# Nanobody Against a Phage Tail Assembly Protein: Reading the Interface Mutation by Mutation

The target is a phage tail assembly protein from *Sulfuricurvum* sp., and the binder is a nanobody, numbered sequentially along the chain shown.

Target sequence: MPKNEITSTEENNVTEERLDSVIVKLHDGKEVKMRRPKGRDMIASGVTTNPAMQEAIMISNLCMMTPQEVEDLDGDDFMLLVKERERFLK

Starting nanobody sequence: QVQLQESGGGLVQPGGSLRLSCAASGDIFRFHIPGWYRQSPGKQRELVATINNQGDTKHVYSVKGRFTISRENAKNAWYLQMNSLKPEDTGVYYCHAAGFGLPESWGQGTQVTVSS

Predicted starting complex, target first:
């Protein structure tokens, strides 16, 4: 259940709230909701040692995207979703 | 190749309930976001609900609060509990599954008719 969304563009001295989800806008304007990763999501991606597959599994689970949808993403959008996921786990 | 078989469709009065089942054969441990789609007469096939390997669910707005997707990993199955059915829910319901590097699998469809 989402608790917070990222809504701030304020400078470095503002502590970002802990967000449960973010909305990511893809190049074609489509919006994807990404849930905050939990330990179980990280464990689930460990079924493979292929880093690209690990990212795909994470994106699939966090964004509720089918494998076909993830595989058909524009490469820039795939990397955008990877970057957004990483921002949860600083 | 994985085969999907739907069951549980039928004719029901408005306000009634049905439970759809999808049974998968073959190796399904790599499935991500299995779910249910439907096609009403004269319309395109649309998503109804999906569930991921982590138990997160997604339902389209028109069925929220009325339909519930669930899965039973030990039986290679997922289900759609449909309550408070409306005539607008009439259509052919398809189960769907896919895995990374695997072709999509669709069931043959089961008819759901909501009529007085």
């Amino acid at each position: 259940m989402p608790k917070n969304e990222i809504t701030s563009t304020e400078e470095n001295n503002v502590t970002e709230e802990r967000l449960d989800s973010v909305i990511v806008k893809l190049h074609d304007g489509k919006e994807v909701k990404m849930r905050r990763p939990k330990g179980r999501d990280m464990i689930a991606s460990g079924v493979t040692t292929n880093p690209a597959m690990q990212e795909a599994i994470m994106i699939s689970n966090l964004c509720m995207m089918t494998p076909q949808e993830v595989e058909d993403l524009d490469g820039d959008d795939f990397m955008l979703l990877v970057k957004e996921r990483e921002r949860f786990l600083k | 190749q994985v085969q999907l078989q739907e069951s549980g469709g039928g004719l029901v009065q408005p306000g009634g309930s049905l439970r759809l089942s999808c049974a998968a054969s073959g190796d399904i441990f790599r499935f991500h976001i299995p779910g249910w789609y439907r096609q009403s007469p004269g319309k395109q096939r649309e998503l109804v609900a999906t569930i991921n390997n982590q138990g997160d669910t997604k339902h389209v707005y028109s069925v929220k609060g009325r339909f519930t997707i669930s899965r039973e990993n030990a039986k290679n199955a997922w289900y759609l509990q449909m309550n408070s059915l409306k005539p607008e829910d009439t259509g052919v319901y398809y189960c769907h599954a896919a895995g990374f590097g695997l072709p999509e699998s669709w069931g043959q469809g089961t008819q759901v008719t909501v009529s007085s």

Every structure, contact and binding effect described here was computed, and none has been measured in the lab.

## A98L + F100Y

The first round changes two neighbors in the nanobody's CDR3 loop, A98L and F100Y. Together they are predicted to impair binding severely, so the starting design remains the working design. Before the change, A98 rests against the target's P67, while F100 reaches a broad patch formed by M53, A56, I57, S60, P67, V70 and E71. The variant has no reliable predicted placement, so its new contacts can't be read. One possible reason is that tyrosine brings a polar hydroxyl to a largely nonpolar patch, but the larger side chain at 98 could matter just as much.

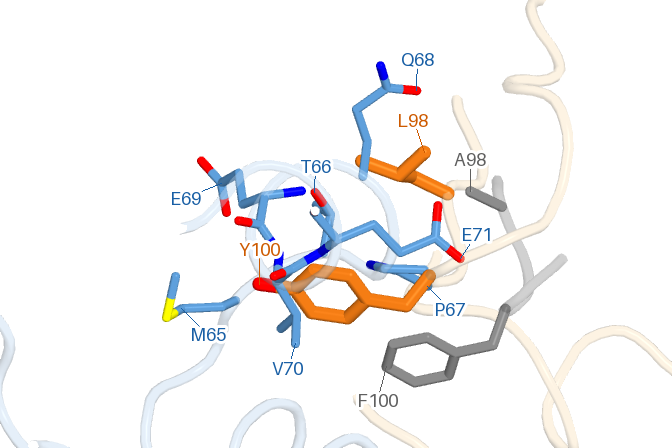
Nanobody mutations F100Y and A98L laid onto the earlier design's pose, with the old side chains gray, the new ones orange and target residues including P67, V70 and E71 blue. The close-ups each come from a single predicted structure, whose polar contacts are dashed; a bond that most other predictions lack is treated as absent in the text.

## D56Y + F100Y

F100Y returns, now with D56Y in CDR2. Predicted affinity again falls sharply, and the working design is unchanged. D56 is the nanobody's acidic contact with a basic part of the target: it forms salt bridges with R35, on a strand, and R40, on a helix. Tyrosine has no negative charge to offer those arginines, which probably hurts. The placement is again unreliable, and the two mutations can't be separated.

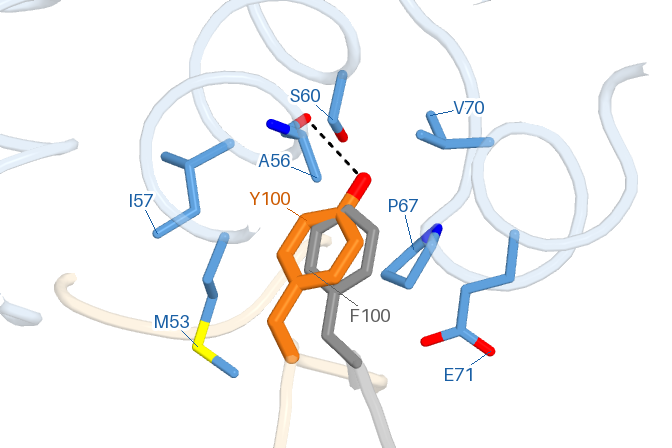
Nanobody mutation F100Y beside the target's M53, A56, I57, S60, P67, V70 and E71.

## N52R + Q54V

Both mutations of this round, N52R and Q54V, sit in CDR2. The pair is inferior to the working design by the score and is not kept. N52 starts with a side-chain hydrogen bond to the backbone of the target's N61. R52 makes more of them, to the side chains of S60 and N61 and the backbones of S60 and M65. V54 still lies against R40 and N61, and its backbone gains a hydrogen bond to R40. Nearby, though, I33 loses M65 and T66, and D56 no longer rests against R35. Extra hydrogen bonds evidently don't guarantee a better prediction, perhaps because the neighboring contacts lost also count.

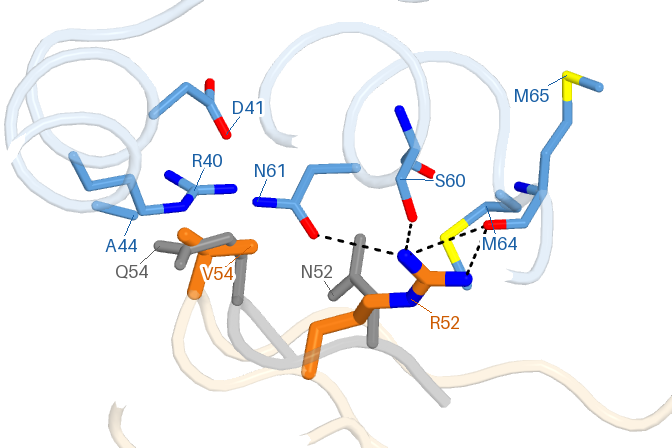
Nanobody mutations Q54V and N52R near the target's R40, D41, A44, S60, N61, M64 and M65.

## G99Y + G101A

Two CDR3 glycines gain side chains here, as G99Y and G101A. The combination is computed to be unfavorable, and the working design stays as it was. Y99 makes only slight contact with the target's M53 and P67, much as G99 did with P67 and E71. A101 keeps the backbone hydrogen bond to E71. I33 trades M65 for P67. These small shifts don't explain the decline.

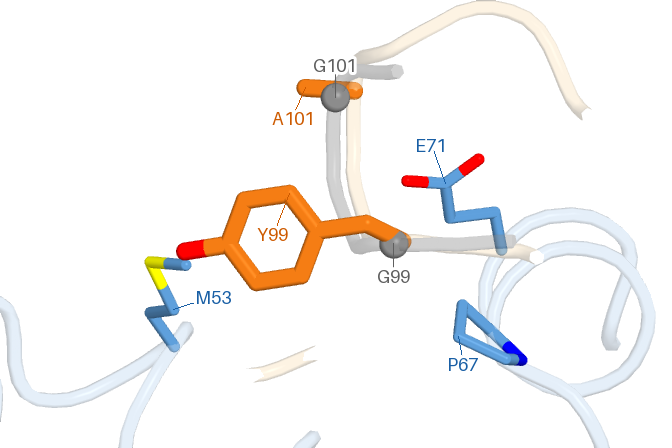
Nanobody mutations G99Y and G101A beside the target's M53, P67 and E71.

## D56G + A98N

This round pairs D56G in CDR2 with A98N in CDR3. It is predicted to diminish binding by a wide margin, and neither mutation is carried forward. Glycine has no side chain with which to replace D56's salt bridges to the target's R35 and R40, a likely part of the loss. A98N puts a polar group where alanine rested against P67. The predicted placement is unreliable, so the share of each mutation stays open.

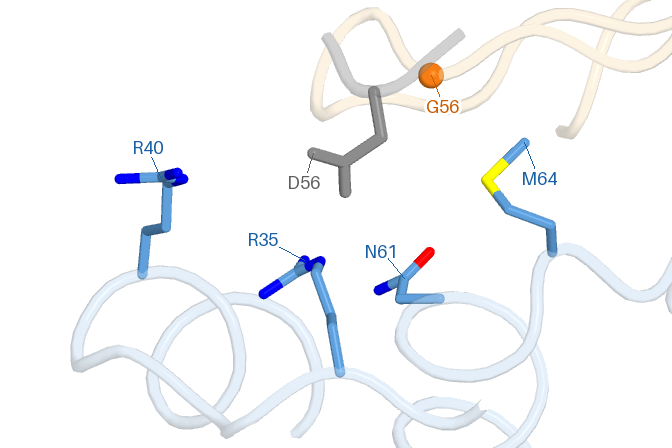
Nanobody mutation D56G near the target's R35, R40, N61 and M64.

## T50S + G99Y

G99Y comes back, this time with T50S in CDR2. The pair is predicted to improve binding, and it becomes the working design. The contacts give little reason: S50 grazes the target's M64 just as T50 did, Y99 only brushes P67, and D56 even gives up its salt bridge with R40 while keeping the one with R35. What the round does show is that Y99 can belong to a favorable combination, despite the result it had alongside G101A.

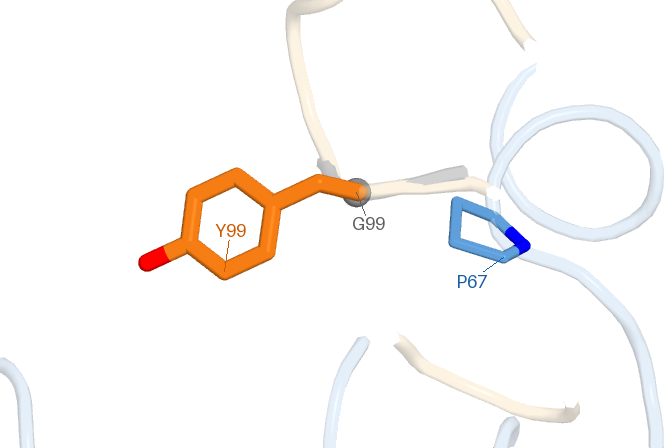
Nanobody mutation G99Y beside the target's P67.

## S50F + Q54F

Two CDR2 positions take on phenylalanine, S50F and Q54F. Predicted affinity rises, and both are carried forward. S50 hardly met the target, whereas F50 lies against M64, M65 and T66 in a target loop. F54 keeps Q54's contacts with R40 and N61 and adds D41 and A44, although Q54's backbone hydrogen bond to R40 disappears. D56 also regains its salt bridge with R40. H32 loses its contacts with I57 and P67, so the gain has a cost. The larger nonpolar surface of the two phenylalanines plausibly outweighs it.

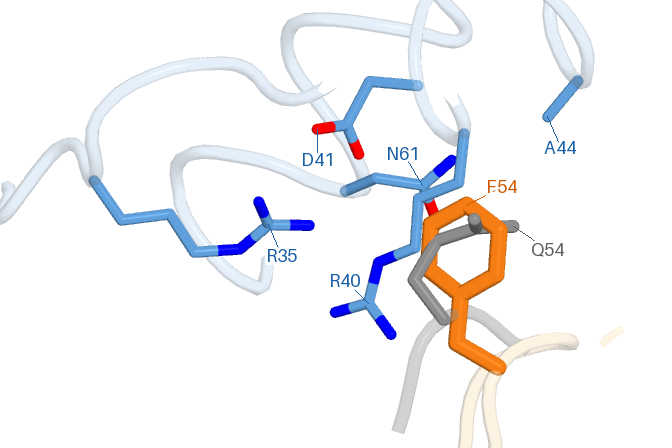
Nanobody mutation Q54F among the target's R35, R40, D41, A44 and N61.

## P34I + G101I

P34I in CDR1 joins G101I in CDR3. This pair is superior by the score and gives a new working design. Position 34 has no steady contact with the target before or after. At 101, glycine merely grazed E71, while isoleucine lies against it and forms a backbone hydrogen bond to it. H32 now rests against I57 and S60 and hydrogen-bonds to S60, though Y99 gives up M53 and I57. The added side chain at 101 probably helps, but a contribution from I34 can't be ruled out.

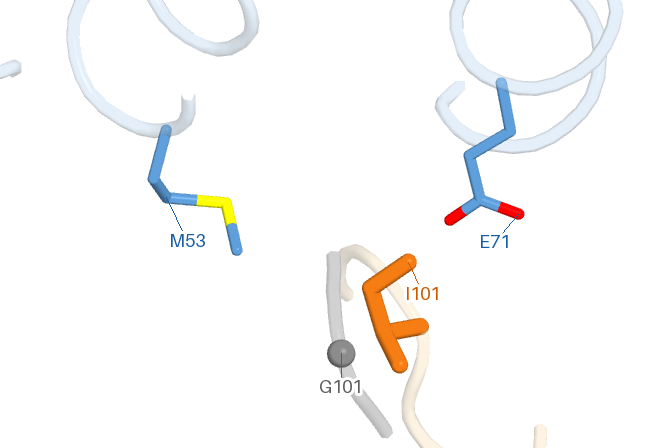
Nanobody mutation G101I beside the target's M53 and E71.

## D56V + Y99F

The working design now takes D56V in CDR2 and Y99F in CDR3. Binding is predicted to be greatly impaired, so both are dropped. V56 still rests against the target's M64 but loses both salt bridges, to R35 and R40. F99 settles more firmly against V47 and M53 than Y99 did. That added contact doesn't rescue the pair, and the missing negative charge at 56 is a reasonable suspect.

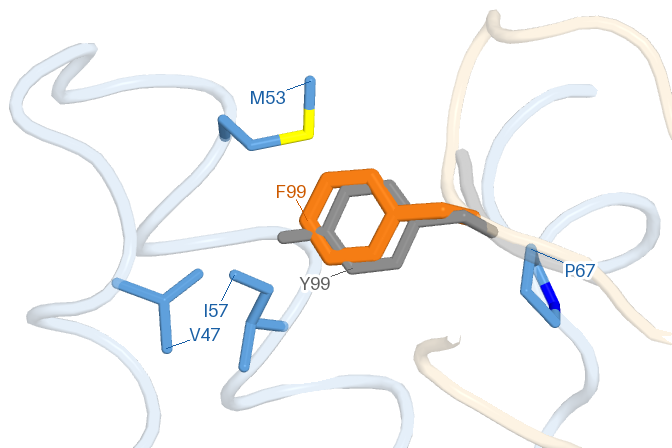
Nanobody mutation Y99F near the target's V47, M53, I57 and P67.

## F50H + N52R

Here F50H meets N52R, both in CDR2. The score drops a long way, and the working design holds. H50 only grazes the target's M64 and T66, where F50 lay firmly against M64, M65 and T66. R52 again collects hydrogen bonds, to the side chains of S60 and N61 and the backbones of S60 and M65. Elsewhere, F54 loses D41 and N61, and K58 loses its hydrogen bond to the backbone of M64. Histidine's smaller, more polar ring may suit the methionines less well than phenylalanine does.

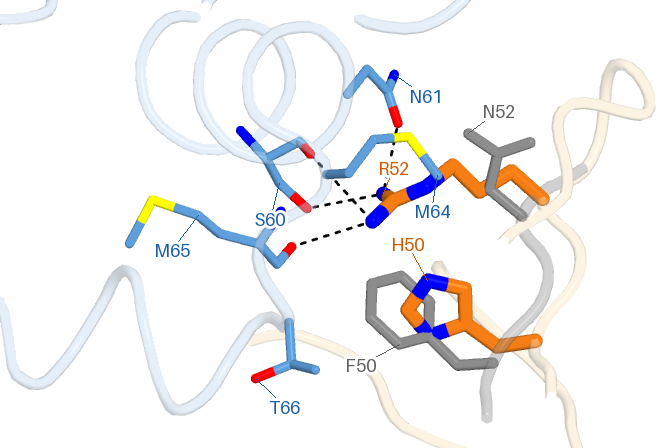
Nanobody mutations N52R and F50H near the target's S60, N61, M64, M65 and T66.

## F50M + F54Y

F50M and F54Y alter both CDR2 phenylalanines. The result is computed to be strongly unfavorable, and both phenylalanines stay. M50 keeps every contact of F50, with the target's M64, M65 and T66. Y54 keeps R40, A44 and N61 but loses D41, and I101 no longer rests against E71. These changes look modest beside the size of the drop, so the contacts explain it only in part.

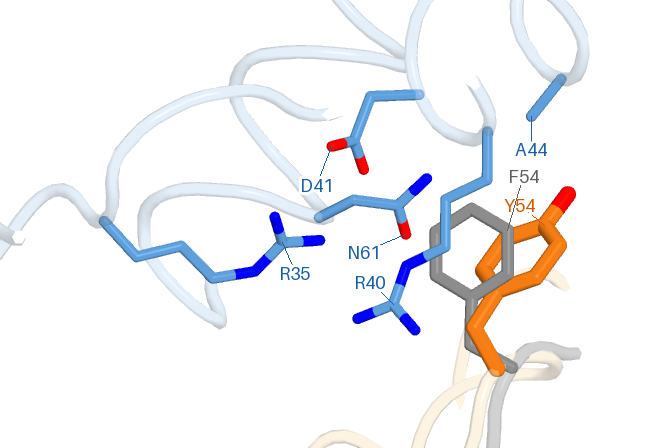
Nanobody mutation F54Y among the target's R35, R40, D41, A44 and N61.

## F100W + I101V

Two adjacent CDR3 residues change, F100W and I101V. The pair is predicted to diminish binding and is set aside. W100 retains all of F100's contacts and adds the target's S60. V101 keeps the backbone hydrogen bond to E71 but no longer lies against that residue, and H32 loses its hydrogen bond to N61. Valine's shorter side chain may account for the lost contact at 101, but whether tryptophan also hurts is unresolved.

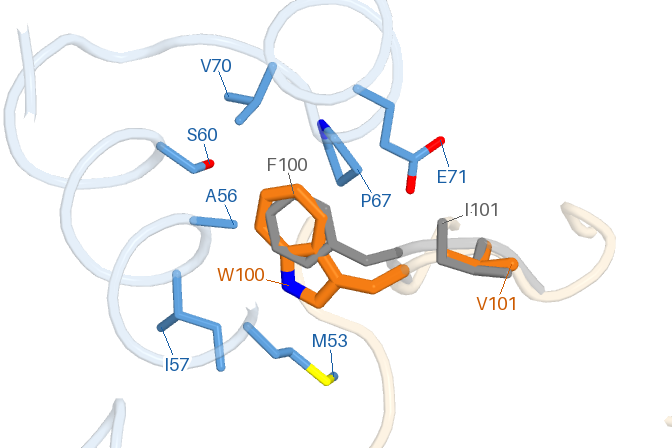
Nanobody mutations F100W and I101V beside the target's M53, A56, I57, S60, P67, V70 and E71.

## Y99H + F100V

Y99H and F100V come next, again side by side in CDR3. Predicted affinity falls, and the working design is retained. V100 reaches only I57 and P67, giving up the target's M53, A56, V70 and E71. H99 does no more than brush P67. I101 swings its contact from E71 to M53 and loses its backbone hydrogen bond. Valine is probably too small to cover the patch that phenylalanine spans.

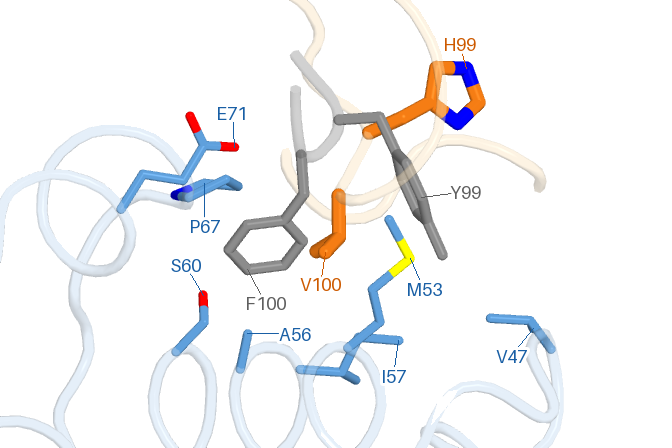
Nanobody mutations F100V and Y99H near the target's V47, M53, A56, I57, S60, P67 and E71.

## I33N + K58E

This round joins I33N in CDR1 to K58E in CDR2. It is far inferior by the score, and neither mutation is kept. N33 still rests against the target's P67 but loses T66. E58 only grazes M64, whereas K58 lay against it and its side chain hydrogen-bonded to its backbone. D56 also loses its salt bridge with R35. Replacing nonpolar isoleucine with polar asparagine may contribute, as may the reversed charge at 58.

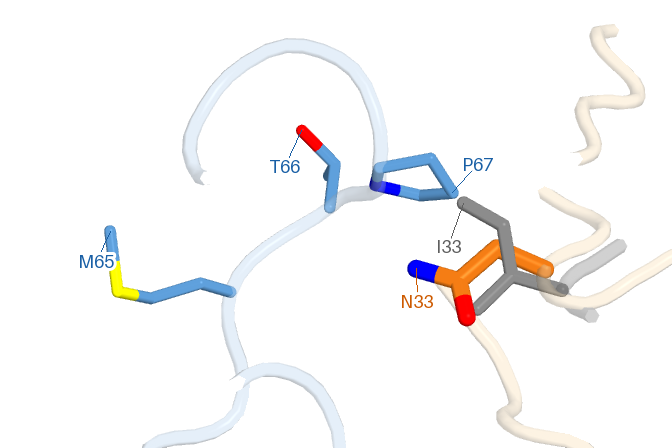
Nanobody mutation I33N beside the target's M65, T66 and P67.

## T57F + I101K

T57F in CDR2 is tested with I101K in CDR3. The two are predicted to impair binding, leaving the working design in place. F57 touches the target's M64 as lightly as T57 did. K101 keeps the backbone hydrogen bond to E71, but its side chain lies against M53 instead. Lysine's positive charge might seem a good match for E71, yet no salt bridge appears.

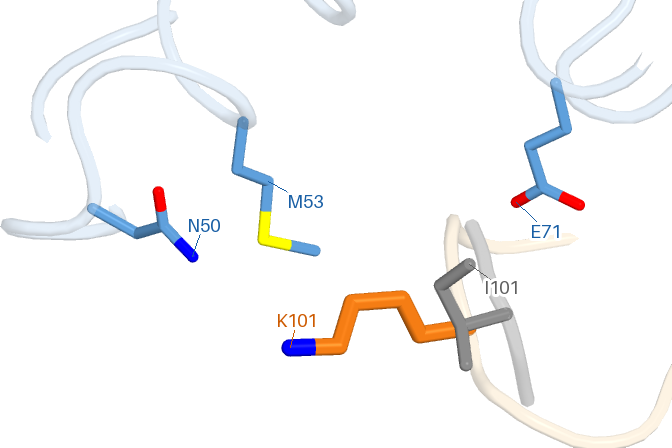
Nanobody mutation I101K near the target's N50, M53 and E71.

## H32N + F54Y

F54Y appears once more, now with H32N in CDR1. Predicted affinity drops steeply, and the working design stands. N32 keeps a hydrogen bond to the target's S60 and contact with P67, but loses I57 and the hydrogen bond to N61. Y54 gains a side-chain hydrogen bond to the backbone of R40, yet loses D41 and N61. The smaller side chain at 32 may cost contact, though the pairing leaves the blame shared.

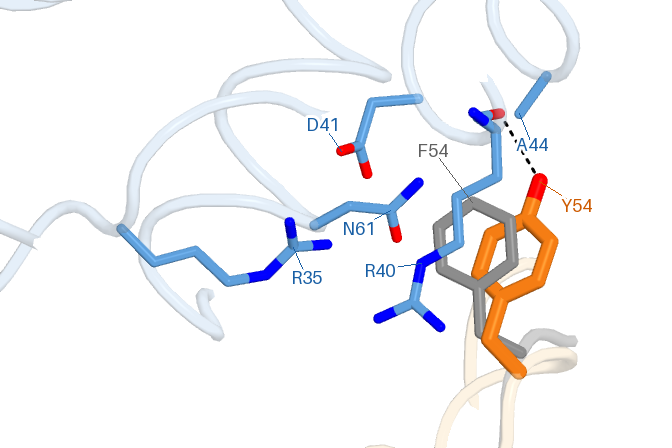
Nanobody mutation F54Y among the target's R35, R40, D41, A44 and N61.

## D56G + I101L

D56G is revisited, with I101L in CDR3. The pair is computed to be unfavorable and goes no further. L101 keeps both the contact with the target's E71 and the backbone hydrogen bond to it. G56 loses the salt bridges to R35 and R40 and only grazes M64. The lost charge is therefore the more visible change, though leucine's own effect isn't isolated.

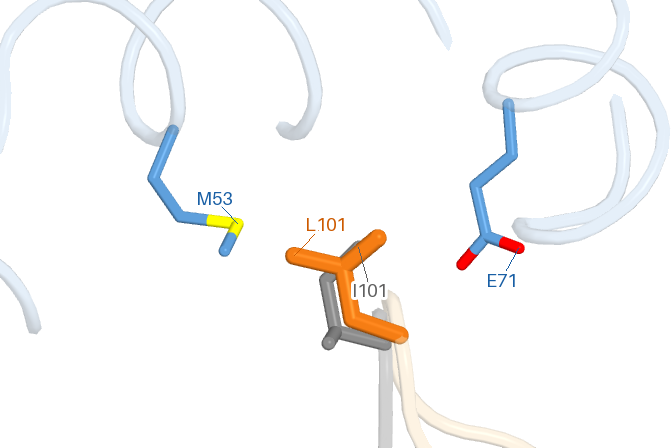
Nanobody mutation I101L beside the target's M53 and E71.

## F50A + F54L

Both CDR2 phenylalanines shrink, as F50A and F54L. Binding is predicted to weaken greatly, and the working design is unchanged. A50 only grazes the target's M64, losing M65 and T66. L54 still meets D41, A44 and N61, and its backbone hydrogen-bonds to R40, but its side chain no longer rests against R40. D56 also ends up close to D41, which carries the same charge. The loss of aromatic surface is a plausible cause.

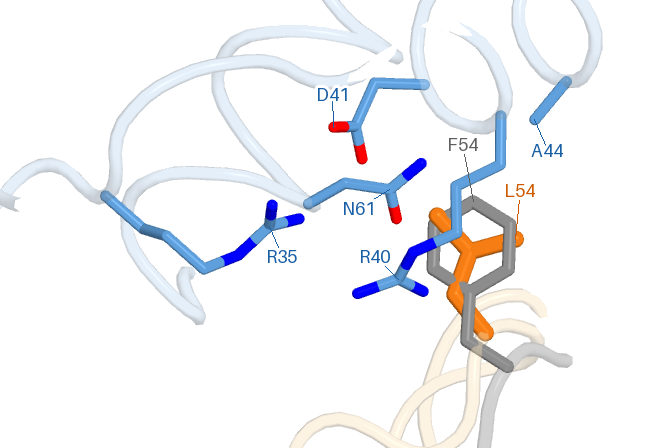
Nanobody mutation F54L among the target's R35, R40, D41, A44 and N61.

## The best design

The overall best is the design formed by P34I + G101I on top of the earlier gains. Relative to the start it carries P34I, T50F, Q54F, G99Y and G101I, and its predicted affinity is far higher.

Final nanobody sequence: QVQLQESGGGLVQPGGSLRLSCAASGDIFRFHIIGWYRQSPGKQRELVAFINNFGDTKHVYSVKGRFTISRENAKNAWYLQMNSLKPEDTGVYYCHAAYFILPESWGQGTQVTVSS

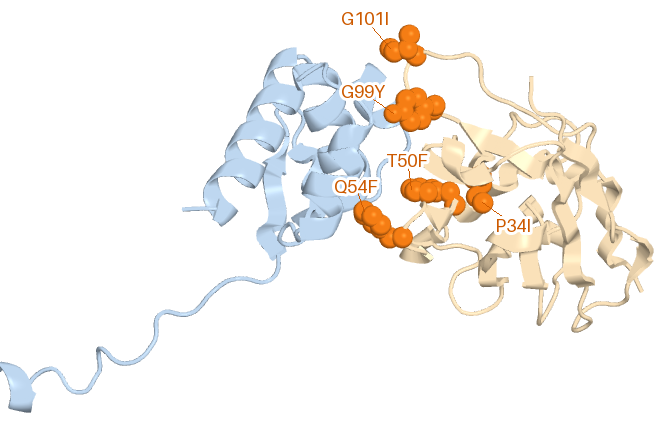
The whole final complex, with the target pale blue, the nanobody pale orange and the side chains that differ from the start shown as orange spheres.

## What this target wants from a binder

The predictions favor large nonpolar side chains flanking a negative charge. Since every round changed two positions, these lessons describe patterns rather than isolated effects.

In CDR3, phenylalanine at 100 covers the patch from the target's M53 to E71. Every pair that replaced it, with tyrosine, tryptophan or valine, scored worse. Isoleucine at 101 belongs to the best design, and pairs with valine, lysine or leucine there fell short. Position 98 is best left as alanine on present evidence, since leucine and asparagine both appeared in poor pairs. Tyrosine at 99 is acceptable in the right company, but its contacts are too slight to explain why.

In CDR2, the predictions favor phenylalanine at 50, against M64, M65 and T66, and at 54, against R40, D41, A44 and N61. Keeping the contacts wasn't always enough, as methionine at 50 shows. Aspartate at 56 deserves protection: it faces R35 and R40, and every pair that removed its charge did worse. Lysine at 58 also looks worth keeping, on the strength of one poor pair containing glutamate.

In CDR1, histidine at 32 and isoleucine at 33 are the safer choices, though each was replaced only once. Finally, avoid counting hydrogen bonds as progress in themselves: arginine at 52 added several in two different pairs, and both lost ground.